Antibody variants against a Streptomyces acyl carrier protein

A methionine stands out on one helix of this Streptomyces acyl carrier protein, a greasy side chain on a surface rich in glutamate and aspartate. The binder is an antibody Fv, with VH and VL each numbered sequentially. All structures and binding outcomes here come from computation, and none has been measured.

Target: MTDAVFDTVRDCAVEVLQVAPDEVTEDAVFTEHLGATSLTLVELIMAIEEASGVDLPDTGVESVRTVRDACELVRGRL

Starting design: VH: QVQLQESGPGLVAPSQSLSITCTVSGFSLTKYTVNWVRQPPGKGLEWLGMISALGVTFYNSALKSRLSISKDNSKSQVFLKMNSLHTDDTARYYCARLAVLSPAYWGQGTTVTVSS VL: DIVLTQSPASLSASVGETVTITCRASGNVRKYLAWYQQKQGKSPQLLVYYASLLGDGVPSRFSGSGSGTQYSLKINSLQPDDFGSYYCQHLRAGPRTFGGGTKLEIK

Structure prediction before any mutation:
Amino acid sequence: MTDAVFDTVRDCAVEVLQVAPDEVTEDAVFTEHLGATSLTLVELIMAIEEASGVDLPDTGVESVRTVRDACELVRGRL
Amino acid sequence: QVQLQESGPGLVAPSQSLSITCTVSGFSLTKYTVNWVRQPPGKGLEWLGMISALGVTFYNSALKSRLSISKDNSKSQVFLKMNSLHTDDTARYYCARLAVLSPAYWGQGTTVTVSS
Amino acid sequence: DIVLTQSPASLSASVGETVTITCRASGNVRKYLAWYQQKQGKSPQLLVYYASLLGDGVPSRFSGSGSGTQYSLKINSLQPDDFGSYYCQHLRAGPRTFGGGTKLEIK
């Protein structure tokens, strides 16, 4: 395991968005590639905060577009 | 099936330290946060602290000077340590995988009595 | 830490009645609020998460609502099995405090 943050975000995306793990790449766009809606993106951010233990900024939901974006938010708060 | 089980000392003297081990199965500590909660006899639930999948810890501010939470991912164990015990620390201690979006899982709890 | 003020502390009601329990947070918890039921001698059981979503297997007579700092749990048509203690908890990252609890007793 070379990237614990990515693994955490991927696992949350699998659980919340009901996608396969191999669909979750760093460049994947939540809405376009992973089927996220505005509601499920909120739920995803909540799951990521729970699993990672970081407190993400309120604006993070509105600015997160790709898996990489989510990972960067978590890394910036560690 | 997800399970958590607490193992603690039962009886501890005042001023000593409490150590409780939570052994988990059915999930990986690298994927889920584990929380510690206690409940004094006849009283409500009190959140003590947590350790995240990434190893980030948070503590109840009123207790943080006496608390330490750690884990061993390979042994599927989470550890709670509390120093400088008082009789008010008598409670049932739980470890739990609390849920924002998924089912919550609680251990059965272990009773700790702080008494001379 | 965000403080949750739960009211009432105790409540007596009859089977078939509807009751409402409230939880006020000292800061915005962004609907990261759960409700638990605890029977005497048992571990707490999840009822509601994200303020209004029912946990698995929870009867639809339970409902949660609220946003920001004000949240409620409503129990329609109380059944004998509903008597016990109820707790709110916020789950916004960081400290995850509980409300003081509400004992719901049969009248």

At the start, VH V100 and VL Y32 and Y50 surround that methionine, target M46. VL R30, R92 and R96 pair with the acidic group of target E49, E50, D55 and D58. The second binding loop of VH (CDR-H2) lies over target A51, S52 and G53, where the helix ends in a loop. Each variant is made from, and compared with, the best design so far, called the incumbent.

VL A93T, in CDR-L3, is predicted to be harmless. Alanine rests against target D55, and threonine keeps that contact, adds a hydrogen bond to it and reaches target E49. The new bond brings no evident gain, perhaps because D55 already has arginine partners. A93 stays.

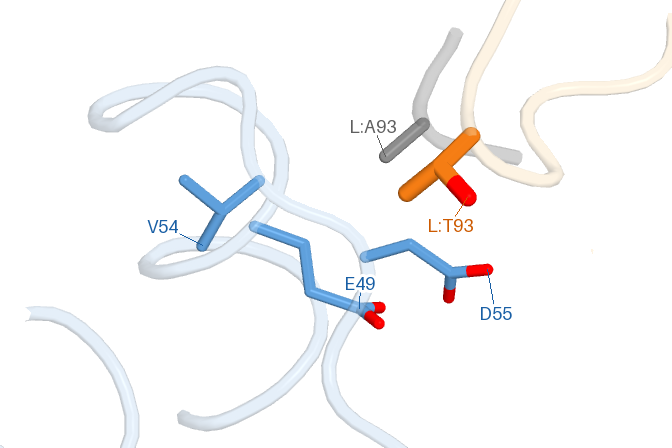
VL A93T near target E49, V54 and D55, with the old side chain in gray, the new one in orange and target residues in blue. Here and below, any dashes link polar atoms that lie close in one sampled model; the text follows the consensus of the predictions, so the two can differ.

VH Y32H, in CDR-H1, is expected neither to help nor to hurt. Tyrosine and histidine both only graze target E15, so the choice of ring seems to matter little in this design. The incumbent stands.

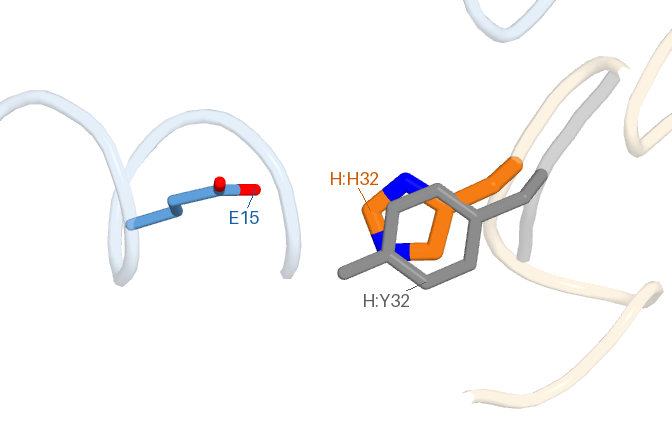
VH Y32H beside target E15.

Next door, VH K31N is predicted to be harmful. Asparagine lies against target D11 as lysine does, and VL R30 even gains a hydrogen bond to the backbone of target L56. The likely cost is the loss of a long, positive side chain next to an aspartate. K31 is kept.

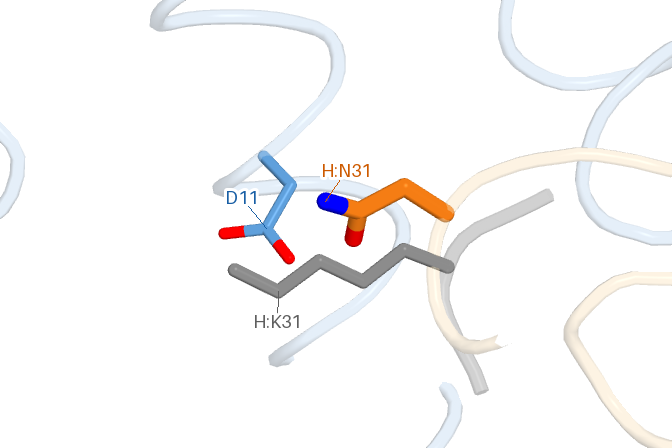
VH K31N beside target D11.

At the same position, VH K31R is predicted to be harmless. Arginine preserves the packing on target D11 and adds a salt bridge, with no clear advantage. Together with the asparagine result, this suggests that the charge matters more than its exact geometry. Lysine remains.

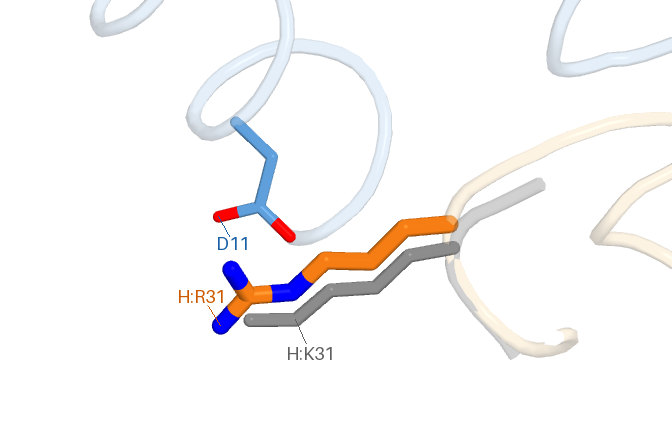
VH K31R beside target D11.

VH L54V, in CDR-H2, is expected to hurt badly. Leucine packs against target A4 and S52, spanning two helices. The valine variant yields no reliable pose, so its contacts cannot be read, but a side chain one carbon shorter plausibly falls short of that surface. It is discarded.

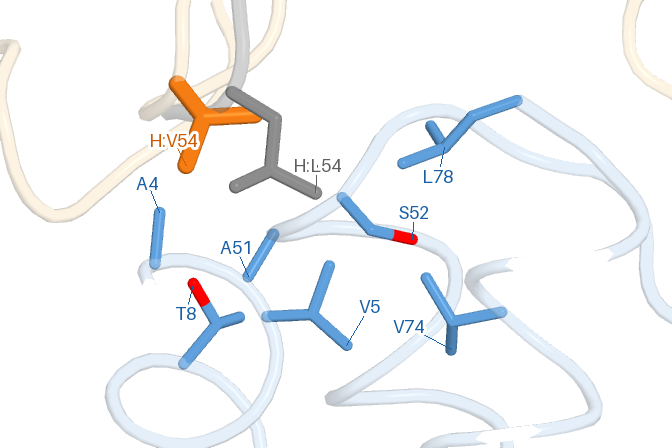
VH L54V among target A4, V5, T8, A51, S52, V74 and L78.

The prediction for VH L54P is also very harmful. Again the complex cannot be placed with confidence. Proline lacks leucine's reach toward target A4 and also constrains the loop backbone, and either could be responsible. L54 stays.

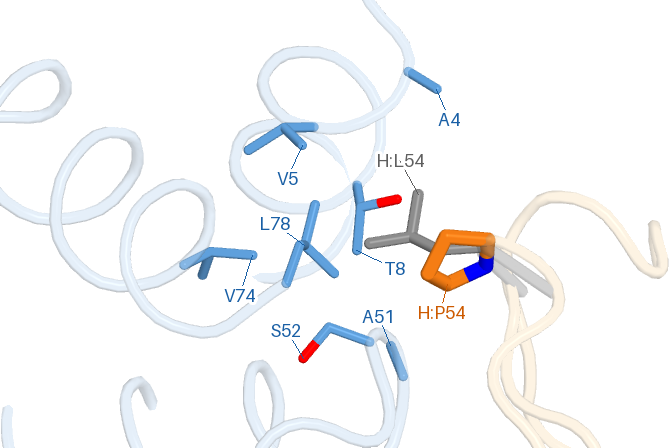
VH L54P, laid onto the incumbent's pose, near target A4, V5, T8, A51, S52, V74 and L78.

In CDR-H3, VH L101M is predicted to be harmless. Leucine packs on target E43, whereas methionine lies against target M46, which VH V100 then stops touching. One hydrophobic contact appears to substitute for another, and the incumbent is unchanged.

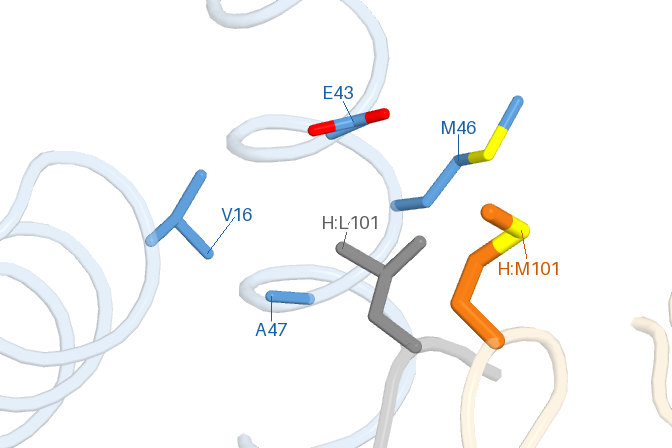
VH L101M near target V16, E43, M46 and A47.

VH F58E, in CDR-H2, is expected to help. Phenylalanine only brushes target G53, and glutamate has no lasting contact with the target. The gains appear elsewhere: VH T33 packs on target E50, VL R30 packs on target D58, and VL Y49 hydrogen-bonds to target E43. The effect may be a small shift of the whole pose, which the local contacts do not explain. This variant becomes the incumbent.

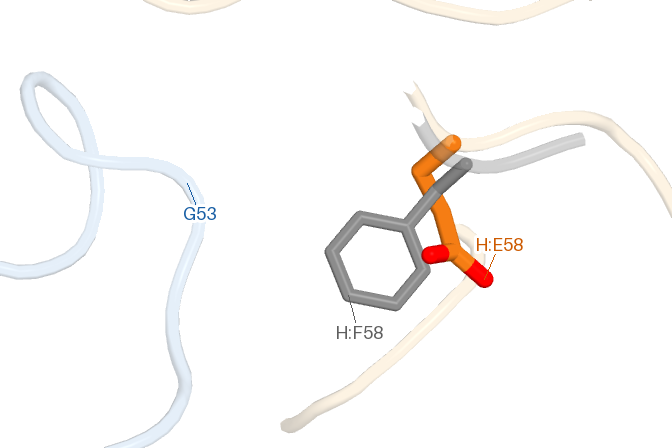
VH F58E near target G53.

VH S52L, V100D and S102N with VL R30Y are together predicted to be very harmful. No trustworthy pose emerges. In the incumbent, VH S52 hydrogen-bonds to the backbone of target S52, VH V100 packs on target M46 and E50, VH S102 skims target E15, and VL R30 forms salt bridges with target D55 and D58. The replacements remove a hydroxyl, put an acid near a glutamate and take a positive charge from the aspartates. Any of these could do damage, and none can be singled out. The set is dropped.

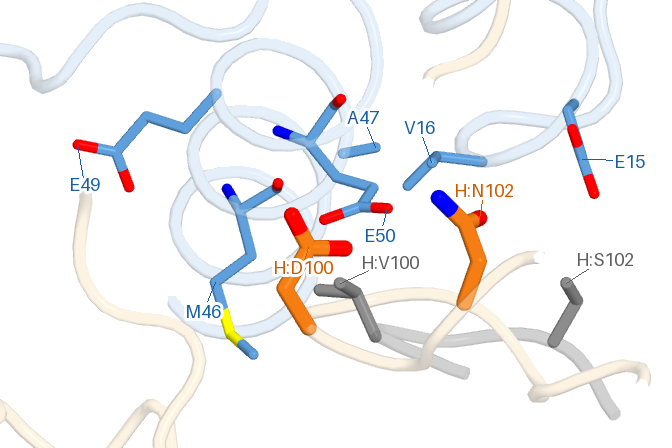
VH V100D and S102N, laid onto the incumbent's pose, near target E15, V16, M46, A47, E49 and E50.

VH Y32H, M50Y and E58Y with VL Y32R are together predicted to be helpful. VH M50 packs on target G53, and tyrosine adds a hydrogen bond to its backbone, which glycine leaves accessible. VL R32 keeps the tyrosine's packing on target M46 and turns its hydrogen bond with target E49 into a salt bridge. VH Y58 grazes target G53, where glutamate had no steady contact, while VH H32 gives up the hydrogen bond and packing that Y32 now has with target E15.

Contacts also lapse between VH V56 and target G53, VL Y49 and target E43, and VL L53 and target L39. The new backbone bond and salt bridge are plausible sources of the gain, but the credit belongs to the set. All four replacements enter the incumbent.

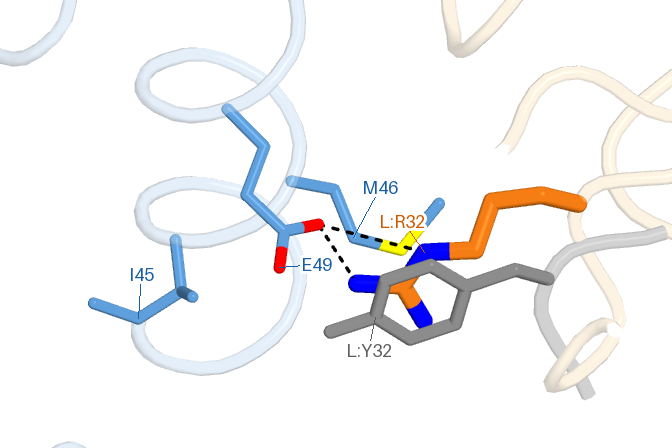
VL Y32R near target I45, M46 and E49.

Taken alone, VH S52G is expected to hurt severely. Serine packs on target S52 and hydrogen-bonds to its backbone, whereas glycine makes only glancing contact with target A51, S52 and G53. VL R92 gains a salt bridge to target D58 as VL R30 loses its own to target D55. The missing hydroxyl, perhaps with a looser CDR-H2, is the likely cause. Serine is retained.

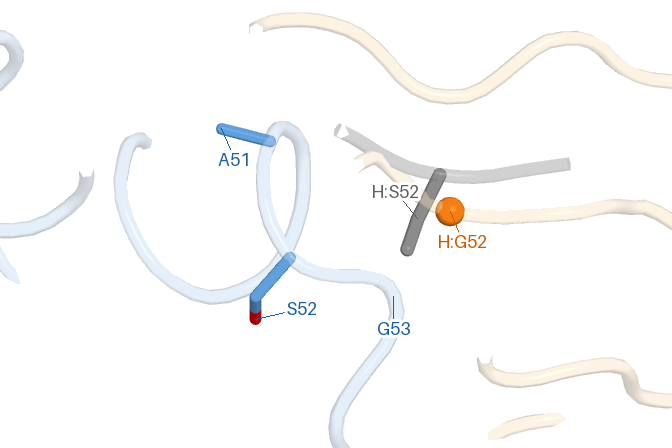
VH S52G near target A51, S52 and G53.

VH Y50L is predicted to be harmful. Leucine loses both the packing on target G53 and the hydrogen bond to its backbone, and finds no steady partner instead. This suggests that the tyrosine's length and hydroxyl serve a purpose here. Y50 stays.

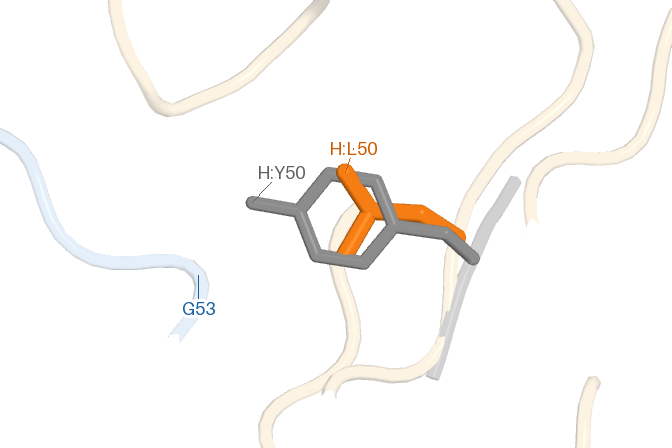
VH Y50L near target G53.

VH S102A, in CDR-H3, is expected to help. Neither serine nor alanine has a persistent target contact. Packing on target E50 passes from VH V100 to VH A99, so the loop may settle differently, although that exchange hardly explains the gain. The variant is the new incumbent.

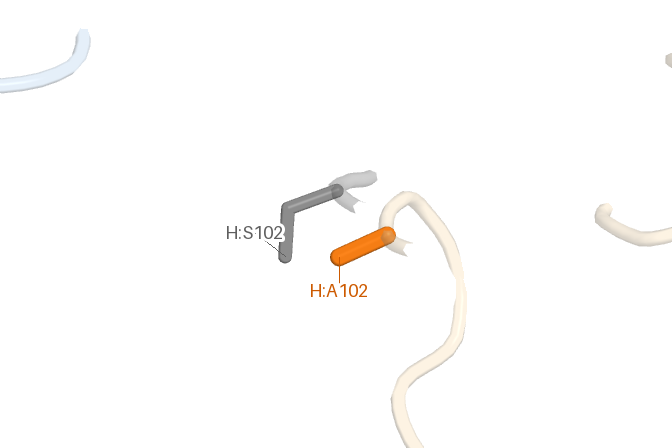
VH S102A, with no target residue close enough to be drawn.

Combining VH Y50M, A99K and A102S with VL R32Y is predicted to be very harmful. VH M50 barely reaches target G53, and VH Y58 takes over the backbone hydrogen bond. VH K99 forms a salt bridge with target E50 where alanine packed, and VH position 102 still has no steady contact. VL Y32 keeps the packing on target M46 but offers E49 a hydrogen bond in place of a salt bridge. VH V56 also loses its contact with target V54. Three of these replacements undo earlier accepted ones, so the lysine cannot be judged separately, but its salt bridge does not rescue the set. The incumbent holds.

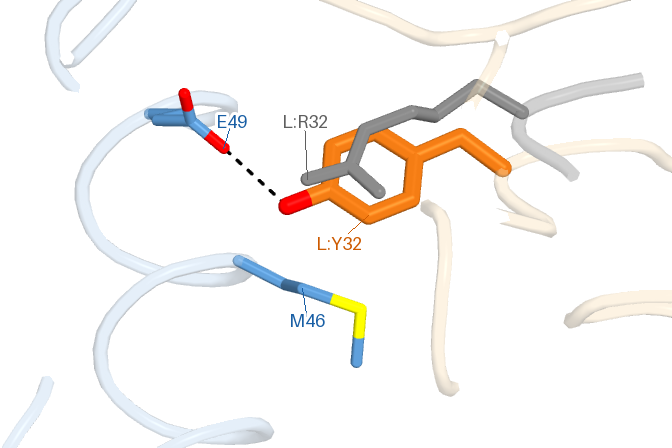
VL R32Y near target M46 and E49.

VH V56T, in CDR-H2, is expected to hurt a great deal. Valine packs on target V54. Threonine, similar in shape but polar, instead hydrogen-bonds to the backbone of target S52, and VL R32 loses its packing on target M46. The new bond apparently fails to repay the lost hydrophobic contacts. V56 is kept.

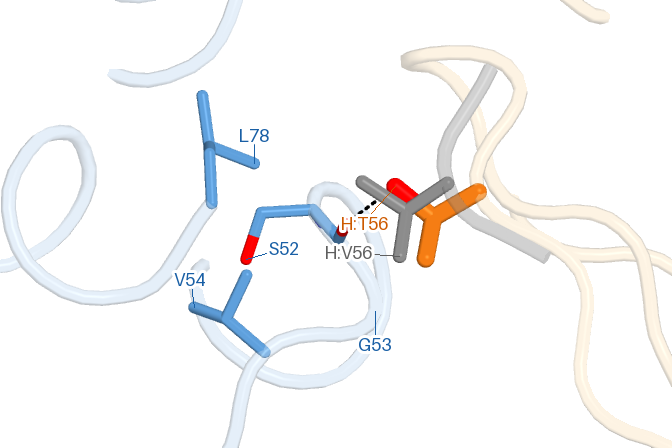
VH V56T near target S52, G53, V54 and L78.

The best design overall is the incumbent formed by VH S102A. It differs from the start by VH Y32H, M50Y, F58Y and S102A and by VL Y32R. Its modelled interface is confident, and it is predicted to bind far better than the starting design.

Final design: VH: QVQLQESGPGLVAPSQSLSITCTVSGFSLTKHTVNWVRQPPGKGLEWLGYISALGVTYYNSALKSRLSISKDNSKSQVFLKMNSLHTDDTARYYCARLAVLAPAYWGQGTTVTVSS VL: DIVLTQSPASLSASVGETVTITCRASGNVRKRLAWYQQKQGKSPQLLVYYASLLGDGVPSRFSGSGSGTQYSLKINSLQPDDFGSYYCQHLRAGPRTFGGGTKLEIK

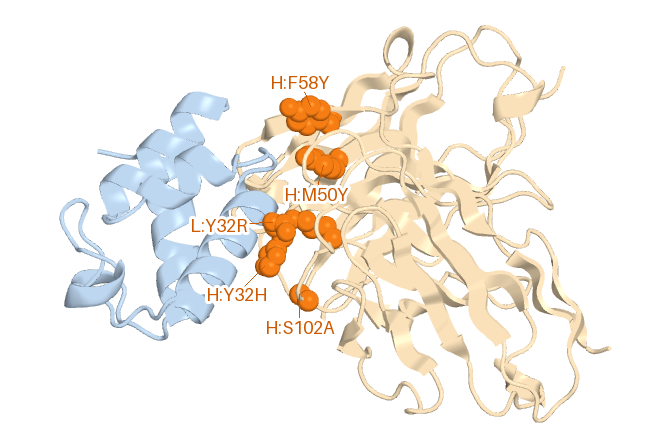
The whole final complex, with the target in pale blue, the binder in pale orange and side chains that differ from the start as orange spheres.

The predictions favor a close fit of CDR-H2 around the end of the target helix and the loop that follows. That means a small hydroxyl side chain at VH 52 for the backbone of target S52, tyrosine at VH 50 for the backbone of G53, leucine at VH 54 against target A4, V5 and S52, and valine at VH 56 against target V54. Around target M46, the favored design keeps nonpolar surface from VH V100 and L101 and VL Y50, and methionine was tolerated at VH 101.

They also favor positive charge facing the target's acids: lysine or arginine at VH 31 for D11, and arginines at VL 30, 32, 92 and 96 for E49, E50, D55 and D58, although none of the VL arginines is tested alone. Alanine is preferred to serine at VH 102, away from direct contact. The changes to avoid are shortening VH 50, 52 or 54, making VH 56 polar and neutralizing VH 31. An added hydrogen bond or salt bridge is not by itself a predicted gain, especially when existing packing is lost with it.